# An antibody Fv against a YdhG-like domain

The surface this antibody covers, on a bacterial YdhG-like domain-containing protein, has two parts. One is an exposed loop carrying a proline and a tyrosine. Beside it lies a helical face where small hydrophobic side chains mix with lysines and a glutamate.

Target: MGAGRVGSFDDLMREVESSNVVSVARNLREVILEGLPGAVEVVRLGEGAASYGVGPKKMSDCHVYVMPHAHYVNLGFYFGARLPDPYGMLEGSGKRLRHIKVRSVVVARSKPVKALIAAGLEERRLALGFTSPG

Starting Fv: VH: QVQLQQPGAELVKPGASVKLSCKASGYTFTSYAMHWVKQRPGRGLEWIGRIIPKKDDTKYNEKFKSKATLTVDKPSSTAYMQLSSLTSEDSAVYYCARGSNVNPYDLEYWGQGTTVTVSS VL: QAVVTQESALTTSPGETVTLTCRSSTGINSWVDTVNWVQEKPDHLFTGLIGGTSNRFPGVPARFSGSLIGNKAALTITGAQTEDEAIYFCALDKTGDLVFGGGTKLTVL

A model of the two together, with the target as the first chain:
Amino acid sequence: MGAGRVGSFDDLMREVESSNVVSVARNLREVILEGLPGAVEVVRLGEGAASYGVGPKKMSDCHVYVMPHAHYVNLGFYFGARLPDPYGMLEGSGKRLRHIKVRSVVVARSKPVKALIAAGLEERRLALGFTSPG
Amino acid sequence: QVQLQQPGAELVKPGASVKLSCKASGYTFTSYAMHWVKQRPGRGLEWIGRIIPKKDDTKYNEKFKSKATLTVDKPSSTAYMQLSSLTSEDSAVYYCARGSNVNPYDLEYWGQGTTVTVSS
Amino acid sequence: QAVVTQESALTTSPGETVTLTCRSSTGINSWVDTVNWVQEKPDHLFTGLIGGTSNRFPGVPARFSGSLIGNKAALTITGAQTEDEAIYFCALDKTGDLVFGGGTKLTVL
């Protein structure tokens, strides 16, 4: 019995009314999986988000999340305060969590977003002591 | 009609400082990165750095870290670059350039440049 | 520290297809690097053409296209026109550090 309701990414998309937001979320998912082949995806329906990392544990294993909203998708970084931000795109003032609001597929597939996703995935790998396959 | 308005020229003495302006219009100033670029005859273009007005966040080319200081005035939609301790090597045309909404480092719109002449 | 190299000059004729190249001494990583293309016309008139390696900015004529082939970025002008006579710079975005090429002077005769 895991904590909270877990489902598929398609289950999460069924809860999203905007076709543009669905398209942005799906494209962000593709970019994340391209950037870290073998990333562990956990879709948390109770929280309305999909998280990605080296393992399933939200508090320790996950690097990035995709959270649809009415008009945009939050691309979030659980430890975003520790990331380099060369493009100045990260938002938020909390101790650890940062995010960006993604409103279009063109932005979702942009190189600055890809670079930030890659940094987020690598941060968790290094912090947890995993050996990166590549 | 995005416009980046720069003064045409500045004549300054060696050792002084100068503060160059770039007044933006036709878009939401705080939503886009602003870059500064140096052009010397025969030397091409050099990226100096950029500022993210929303966050007052700066990043500089290492070569220019001790030379240039980037700031903004959000109410007037104006970006500034101060150049310090001027020498003849600082004589150049200086441009501001605005990023795009896809990549902050896409140099989409440019000012016409300010010609800085450092002379004794 | 990358050195970005462009042809110093190219000559073409109206209606011809011409390709300008942009090479980096440290390579161009297709995942995280991008190349901008910028046009300079007389009296310091700079205009962005291409961002993100291949994305034309709004209002840029369709004859301009950008691509990445191996370790080179390319700006292709399909059906060059006399007003395309200009200096063309590429700018390599290495994860938030911009490096310009030396510029290509394109002559259209």

All structures and outcomes here are computed rather than measured, and real binding may differ. Numbering runs sequentially along each chain. Binder residues carry VH or VL, and unprefixed residues belong to the target. Each variant is built from and compared with the parent, the best design so far.

## The VL loops along the helices and Tyr87

VL T34Y replaces a CDR-L1 threonine that rests against Lys111. The variant is predicted to bind far less strongly than the parent. The model cannot place it reliably, which suggests too little room for an aromatic ring beside that lysine.

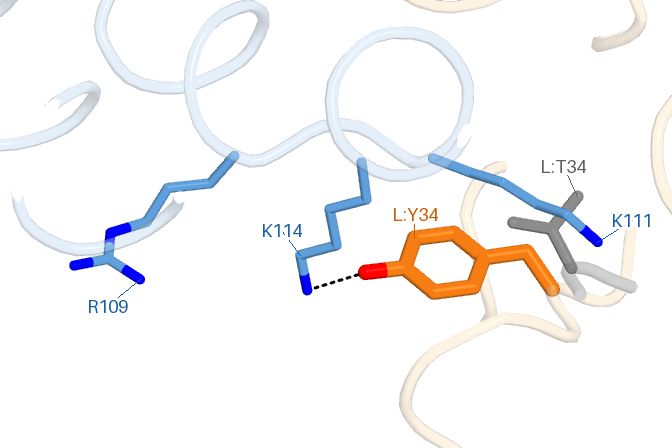
VL T34Y beside Arg109, Lys111 and Lys114, with the old side chain gray, the new one orange and target residues blue. The close-ups each come from a single predicted structure, whose polar contacts are dashed; the discussion ignores those that don't recur across predictions.

VL T95D alters a CDR-L3 threonine that only grazes Pro86 and Tyr87. Predicted engagement of the target wanes sharply, and no dependable binding mode emerges. Such light contact explains little, but a carboxylate may be costly to shield from water here, or may disturb CDR-L3.

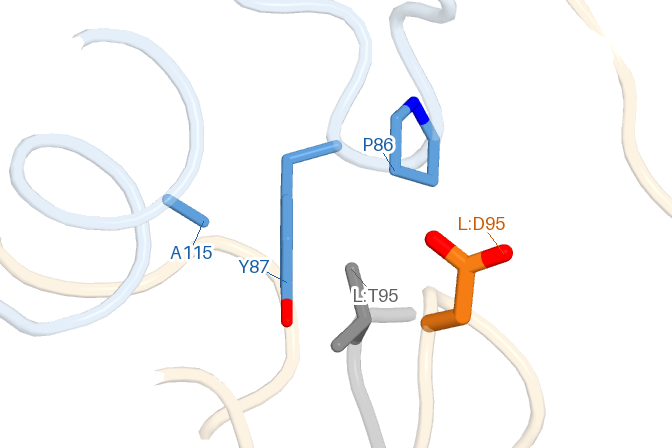
VL T95D near Pro86, Tyr87 and Ala115.

VH D56G + VL T95D combines that swap with the replacement of a CDR-H2 aspartate that has no lasting target contact. Its predicted affinity comes out far behind the parent's. Placement is again uncertain: the glycine offers no rescue, and its own effect cannot be separated.

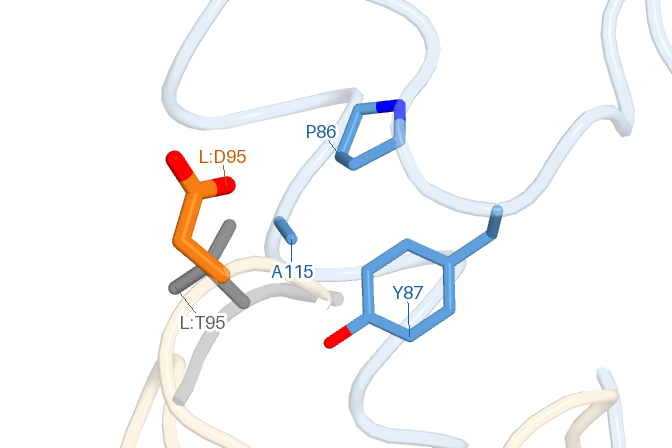
The VL T95D swap of this pair, with Pro86, Tyr87 and Ala115.

VL W31Q + VL V32L changes a tryptophan lying against Glu34, Gly35 and Lys114, and a valine touching Ala115. The computed verdict is neutral, so the parent stays. VL Gln31 only brushes Lys111, and VL Leu32 only brushes Tyr87. The contacts do not explain the tie, but the original packing appears dispensable in this parent.

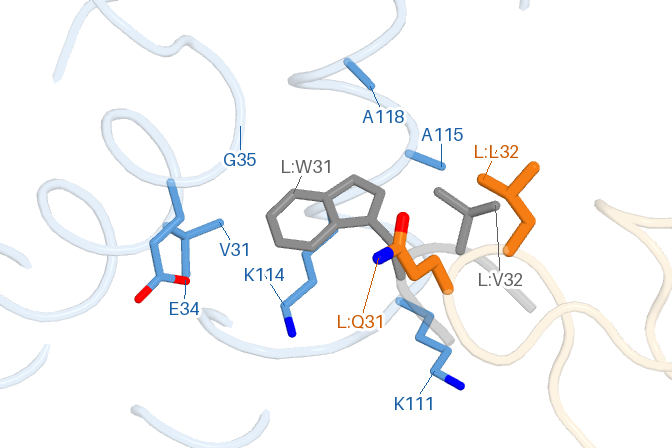
VL W31Q + VL V32L among Glu34, Gly35, Lys111, Lys114 and Ala115.

## The CDR3 loops and the helical face

VH V102P swaps a CDR-H3 valine that touches Val106. The variant improves predicted binding and becomes the parent. VH Pro102 spreads over Val106, Val107 and Ser110, although VH Asn103 loses its packing with Pro112, and VH Pro104 with Met89. The compact nonpolar ring probably suits the valine patch, and its restricted backbone may steady the loop.

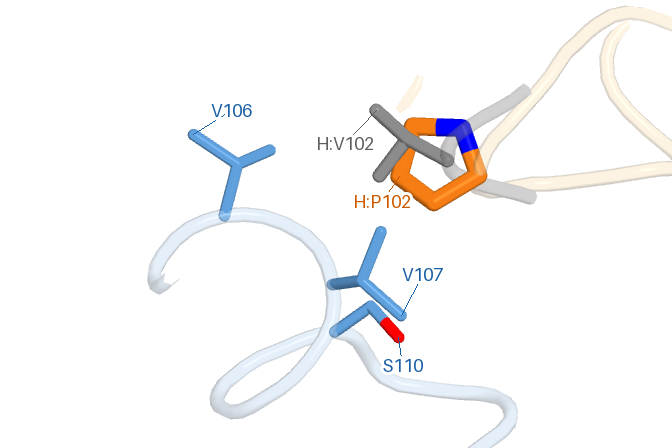
VH V102P against Val106, Val107 and Ser110.

VL T95D + VL G96A changes the threonine skimming Pro86, Tyr87 and Ala115, and a glycine whose backbone hydrogen-bonds to Tyr87. With these swaps the Fv ends up a weaker predicted binder. VL Asp95 makes no lasting contact, while VL Ala96 leans on Pro86 and Tyr87 without the glycine's bond. VH Tyr105 loses its bond to the Pro86 backbone, and the backbone bonds to Lys111 shift from VL Ser30 and VL Asp33 to VL Val32 and VL Asp93. The VL loops seem to resettle, though either swap could be responsible.

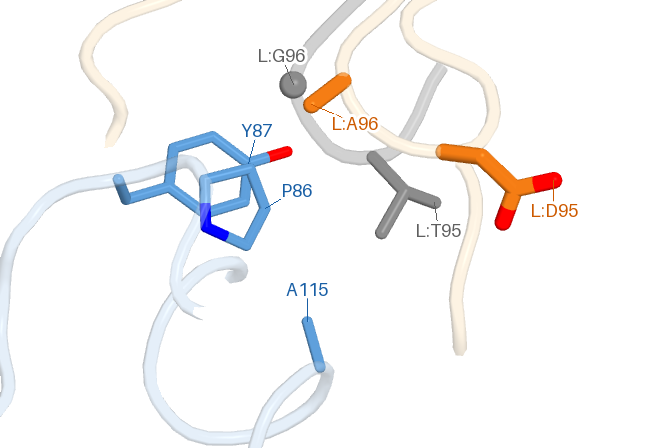
VL T95D + VL G96A beside Pro86, Tyr87 and Ala115.

VL V32T + VL D33E replaces a valine now touching Lys114 and Ala115, and an aspartate whose backbone bonds to Lys111. This variant is expected to bind more strongly than the parent, and both swaps carry forward. VL Thr32 keeps the Ala115 contact, VL Glu33 keeps the backbone bond, and VL Trp31 reaches Ala118, while VH Tyr105 loses its bond to Pro86. A more polar residue and a longer acid may seat CDR-L1 better on this lysine-bearing helix, but neither can be credited alone.

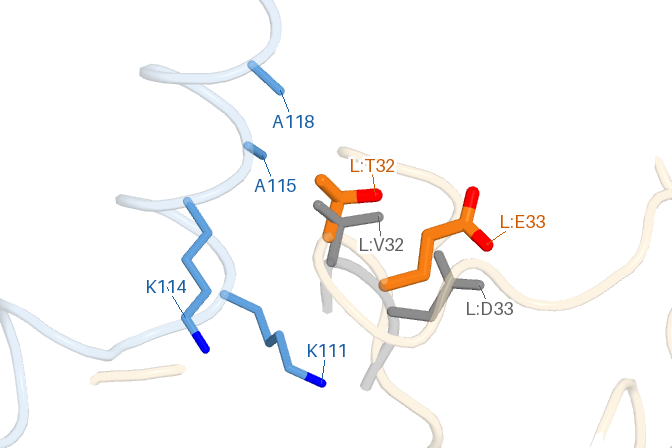
VL V32T + VL D33E along Lys111, Lys114, Ala115 and Ala118.

## Around Pro86 and Tyr87

VH Y105V exchanges a CDR-H3 tyrosine that lies against Tyr87. Modelled engagement falls, so the tyrosine stays. VH Val105 still touches Tyr87, and VH Lys55 gains a salt bridge with Asp85. That evidently does not compensate, perhaps because a short branched side chain covers Tyr87 less well than a ring.

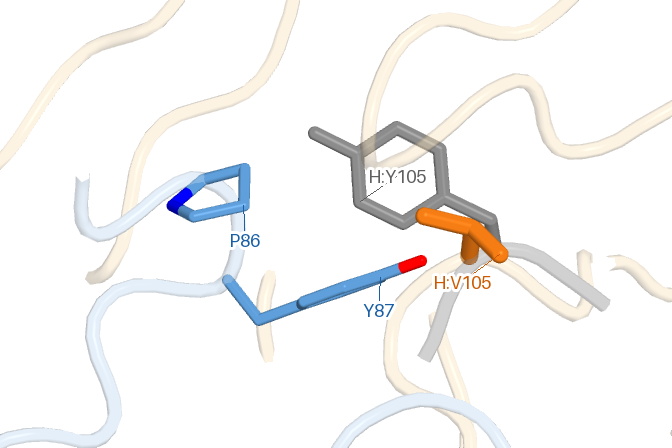
VH Y105V next to Pro86 and Tyr87.

VH K59G removes a CDR-H2 lysine side chain that rests on Pro86. Expected affinity comes out behind the parent's. VH Gly59 has no lasting target contact, although VH Tyr105 regains its bond to the Pro86 backbone. The lysine's long aliphatic stem probably gives the proline useful cover.

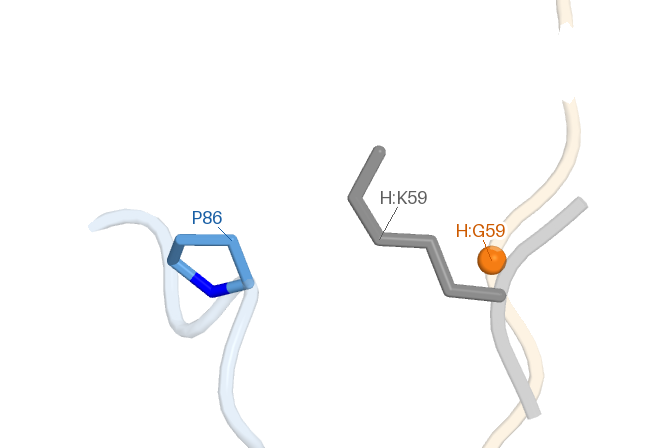
VH K59G beside Pro86.

VH D57Y + VL T95D alters an aspartate at the edge of Gly88 and the threonine near Pro86, Tyr87 and Ala115. The predicted verdict is a large loss, with no trustworthy placement of the Fv. This fits the other variants carrying VL Asp95 and says little about VH Tyr57 itself.

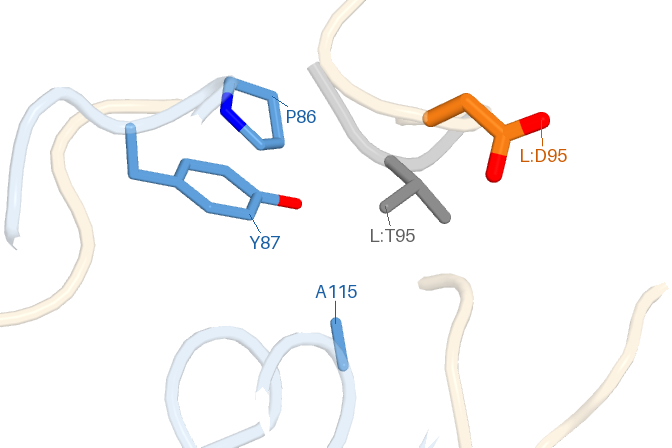
VL T95D near Pro86, Tyr87 and Ala115, with the variant overlaid on the parent's pose.

VL G96F puts a large ring in place of the glycine whose backbone bonds to Tyr87. It greatly reduces predicted binding. VL Phe96 meets Pro84 and Pro86, but the backbone bond goes, as does packing of VL Asp93 with Tyr87, VH Lys59 with Pro86 and VH Pro102 with Val106. Renewed contacts from VH Asn103 to Pro112 and VH Tyr105 to Pro86 do not offset this. Added bulk probably displaces CDR-L3 from its close approach to Tyr87.

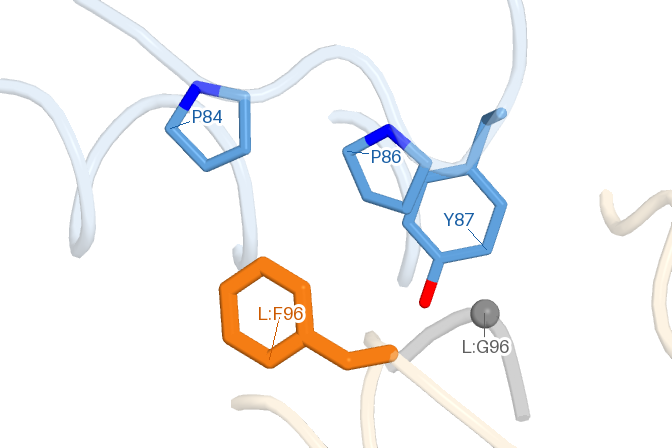
VL G96F with Pro84, Pro86 and Tyr87.

## Across the loop and the helices

VH R50T + VH N103K replaces an arginine bonded to the Pro86 backbone and an asparagine lightly touching Lys111 and Pro112. The Fv ends up a much weaker predicted binder, and its position is unresolved. Threonine is probably too short to make the arginine's bond, and the new lysine may repel Lys111. Either could account for the loss.

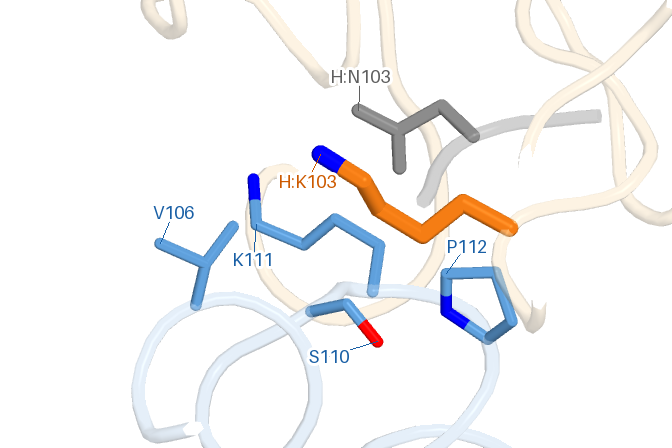
The VH N103K swap near Val106, Ser110, Lys111 and Pro112.

VH P102G + VL D93Y changes the proline covering Val106, Val107 and Ser110, and an aspartate that both touches and hydrogen-bonds to Tyr87. The variant is computed to bind far less strongly than the parent, with no credible docking arrangement. Glycine may loosen CDR-H3 and tyrosine may crowd Tyr87, but the pair cannot tell these effects apart.

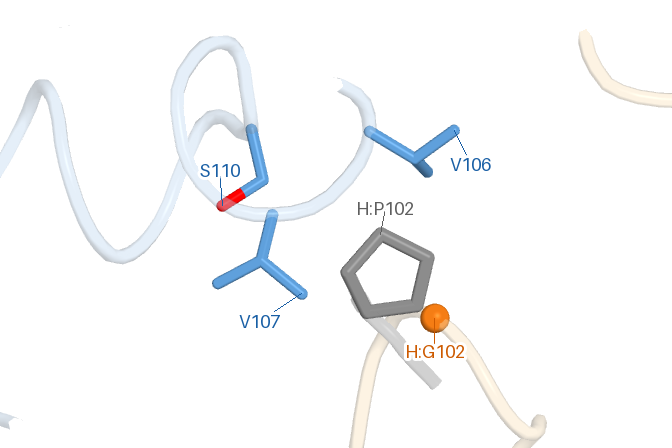
VH P102G by Val106, Val107 and Ser110, with the variant overlaid on the parent's pose.

VH R50Y + VL W31K swaps the arginine bonded to Pro86 and the tryptophan, which now spans Val31, Glu34, Gly35, Lys114 and Ala118 and hydrogen-bonds to Glu34. Predicted engagement drops steeply, and the model settles on no clear complex. The earlier tie without this tryptophan casts suspicion on losing the arginine, though a lysine near Lys111 and Lys114 could also be unfavorable.

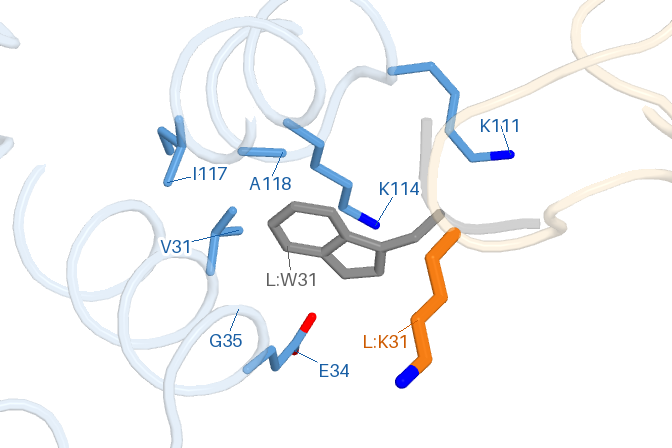
VL W31K near Glu34, Lys111, Lys114 and Ala118, with the variant overlaid on the parent's pose.

VL T95N + VL G96L changes the threonine bordering Pro86, Tyr87 and Ala115, and the glycine bonded to Tyr87. Its modelled affinity comes out far behind, with no reliable placement. Crowding by leucine would fit the phenylalanine result, although the asparagine may contribute.

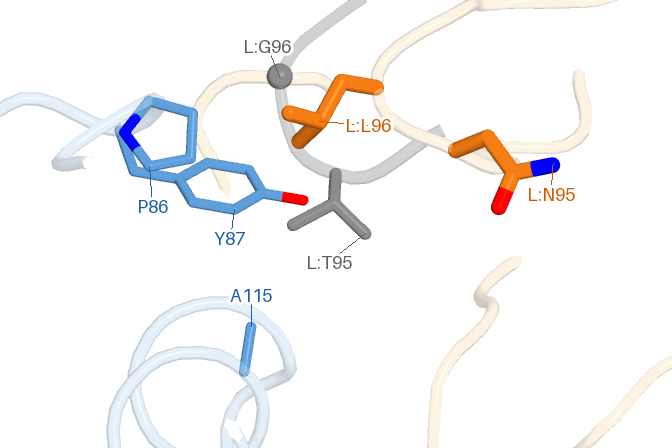
VL T95N + VL G96L beside Pro86, Tyr87 and Ala115.

## The whole interface

The best design carries VH V102P + VL V32T + VL D33E. It is predicted to bind far better than the starting Fv, through a confidently modelled interface.

Final Fv: VH: QVQLQQPGAELVKPGASVKLSCKASGYTFTSYAMHWVKQRPGRGLEWIGRIIPKKDDTKYNEKFKSKATLTVDKPSSTAYMQLSSLTSEDSAVYYCARGSNPNPYDLEYWGQGTTVTVSS VL: QAVVTQESALTTSPGETVTLTCRSSTGINSWTETVNWVQEKPDHLFTGLIGGTSNRFPGVPARFSGSLIGNKAALTITGAQTEDEAIYFCALDKTGDLVFGGGTKLTVL

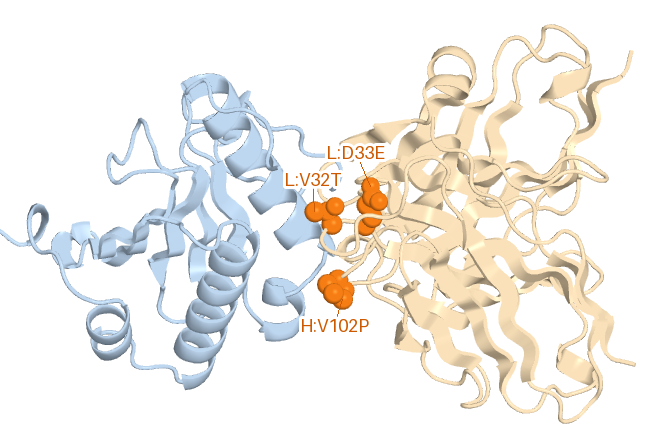
The final complex, with the target pale blue, the binder pale orange and side chains that differ from the start as orange spheres.

The predictions favor a close fit around Pro86 and Tyr87. Single swaps support a long side chain at VH Lys59, an aromatic ring at VH Tyr105 and no side chain at VL Gly96. VH Arg50 and VL Asp93 supply hydrogen bonds and seem worth keeping, though both are changed only in pairs. VH Pro104 also meets Tyr87, and VH Ile52 and VH Lys55 cover Gly88, but none of these is varied.

On the helices, the predictions favor a rigid, nonpolar proline at VH 102 against Val106, Val107 and Ser110, and a small residue such as VL Thr34 beside Lys111. They also favor VL Thr32 and VL Glu33 together, with CDR-L1 backbone bonds to Lys111. VL Trp31 makes broad contact but is not shown to be essential.

The changes to avoid, by these predictions, are bulky rings at VL 34 and VL 96, aspartate at VL 95, and trimming the side chains at VH 59 and VH 105.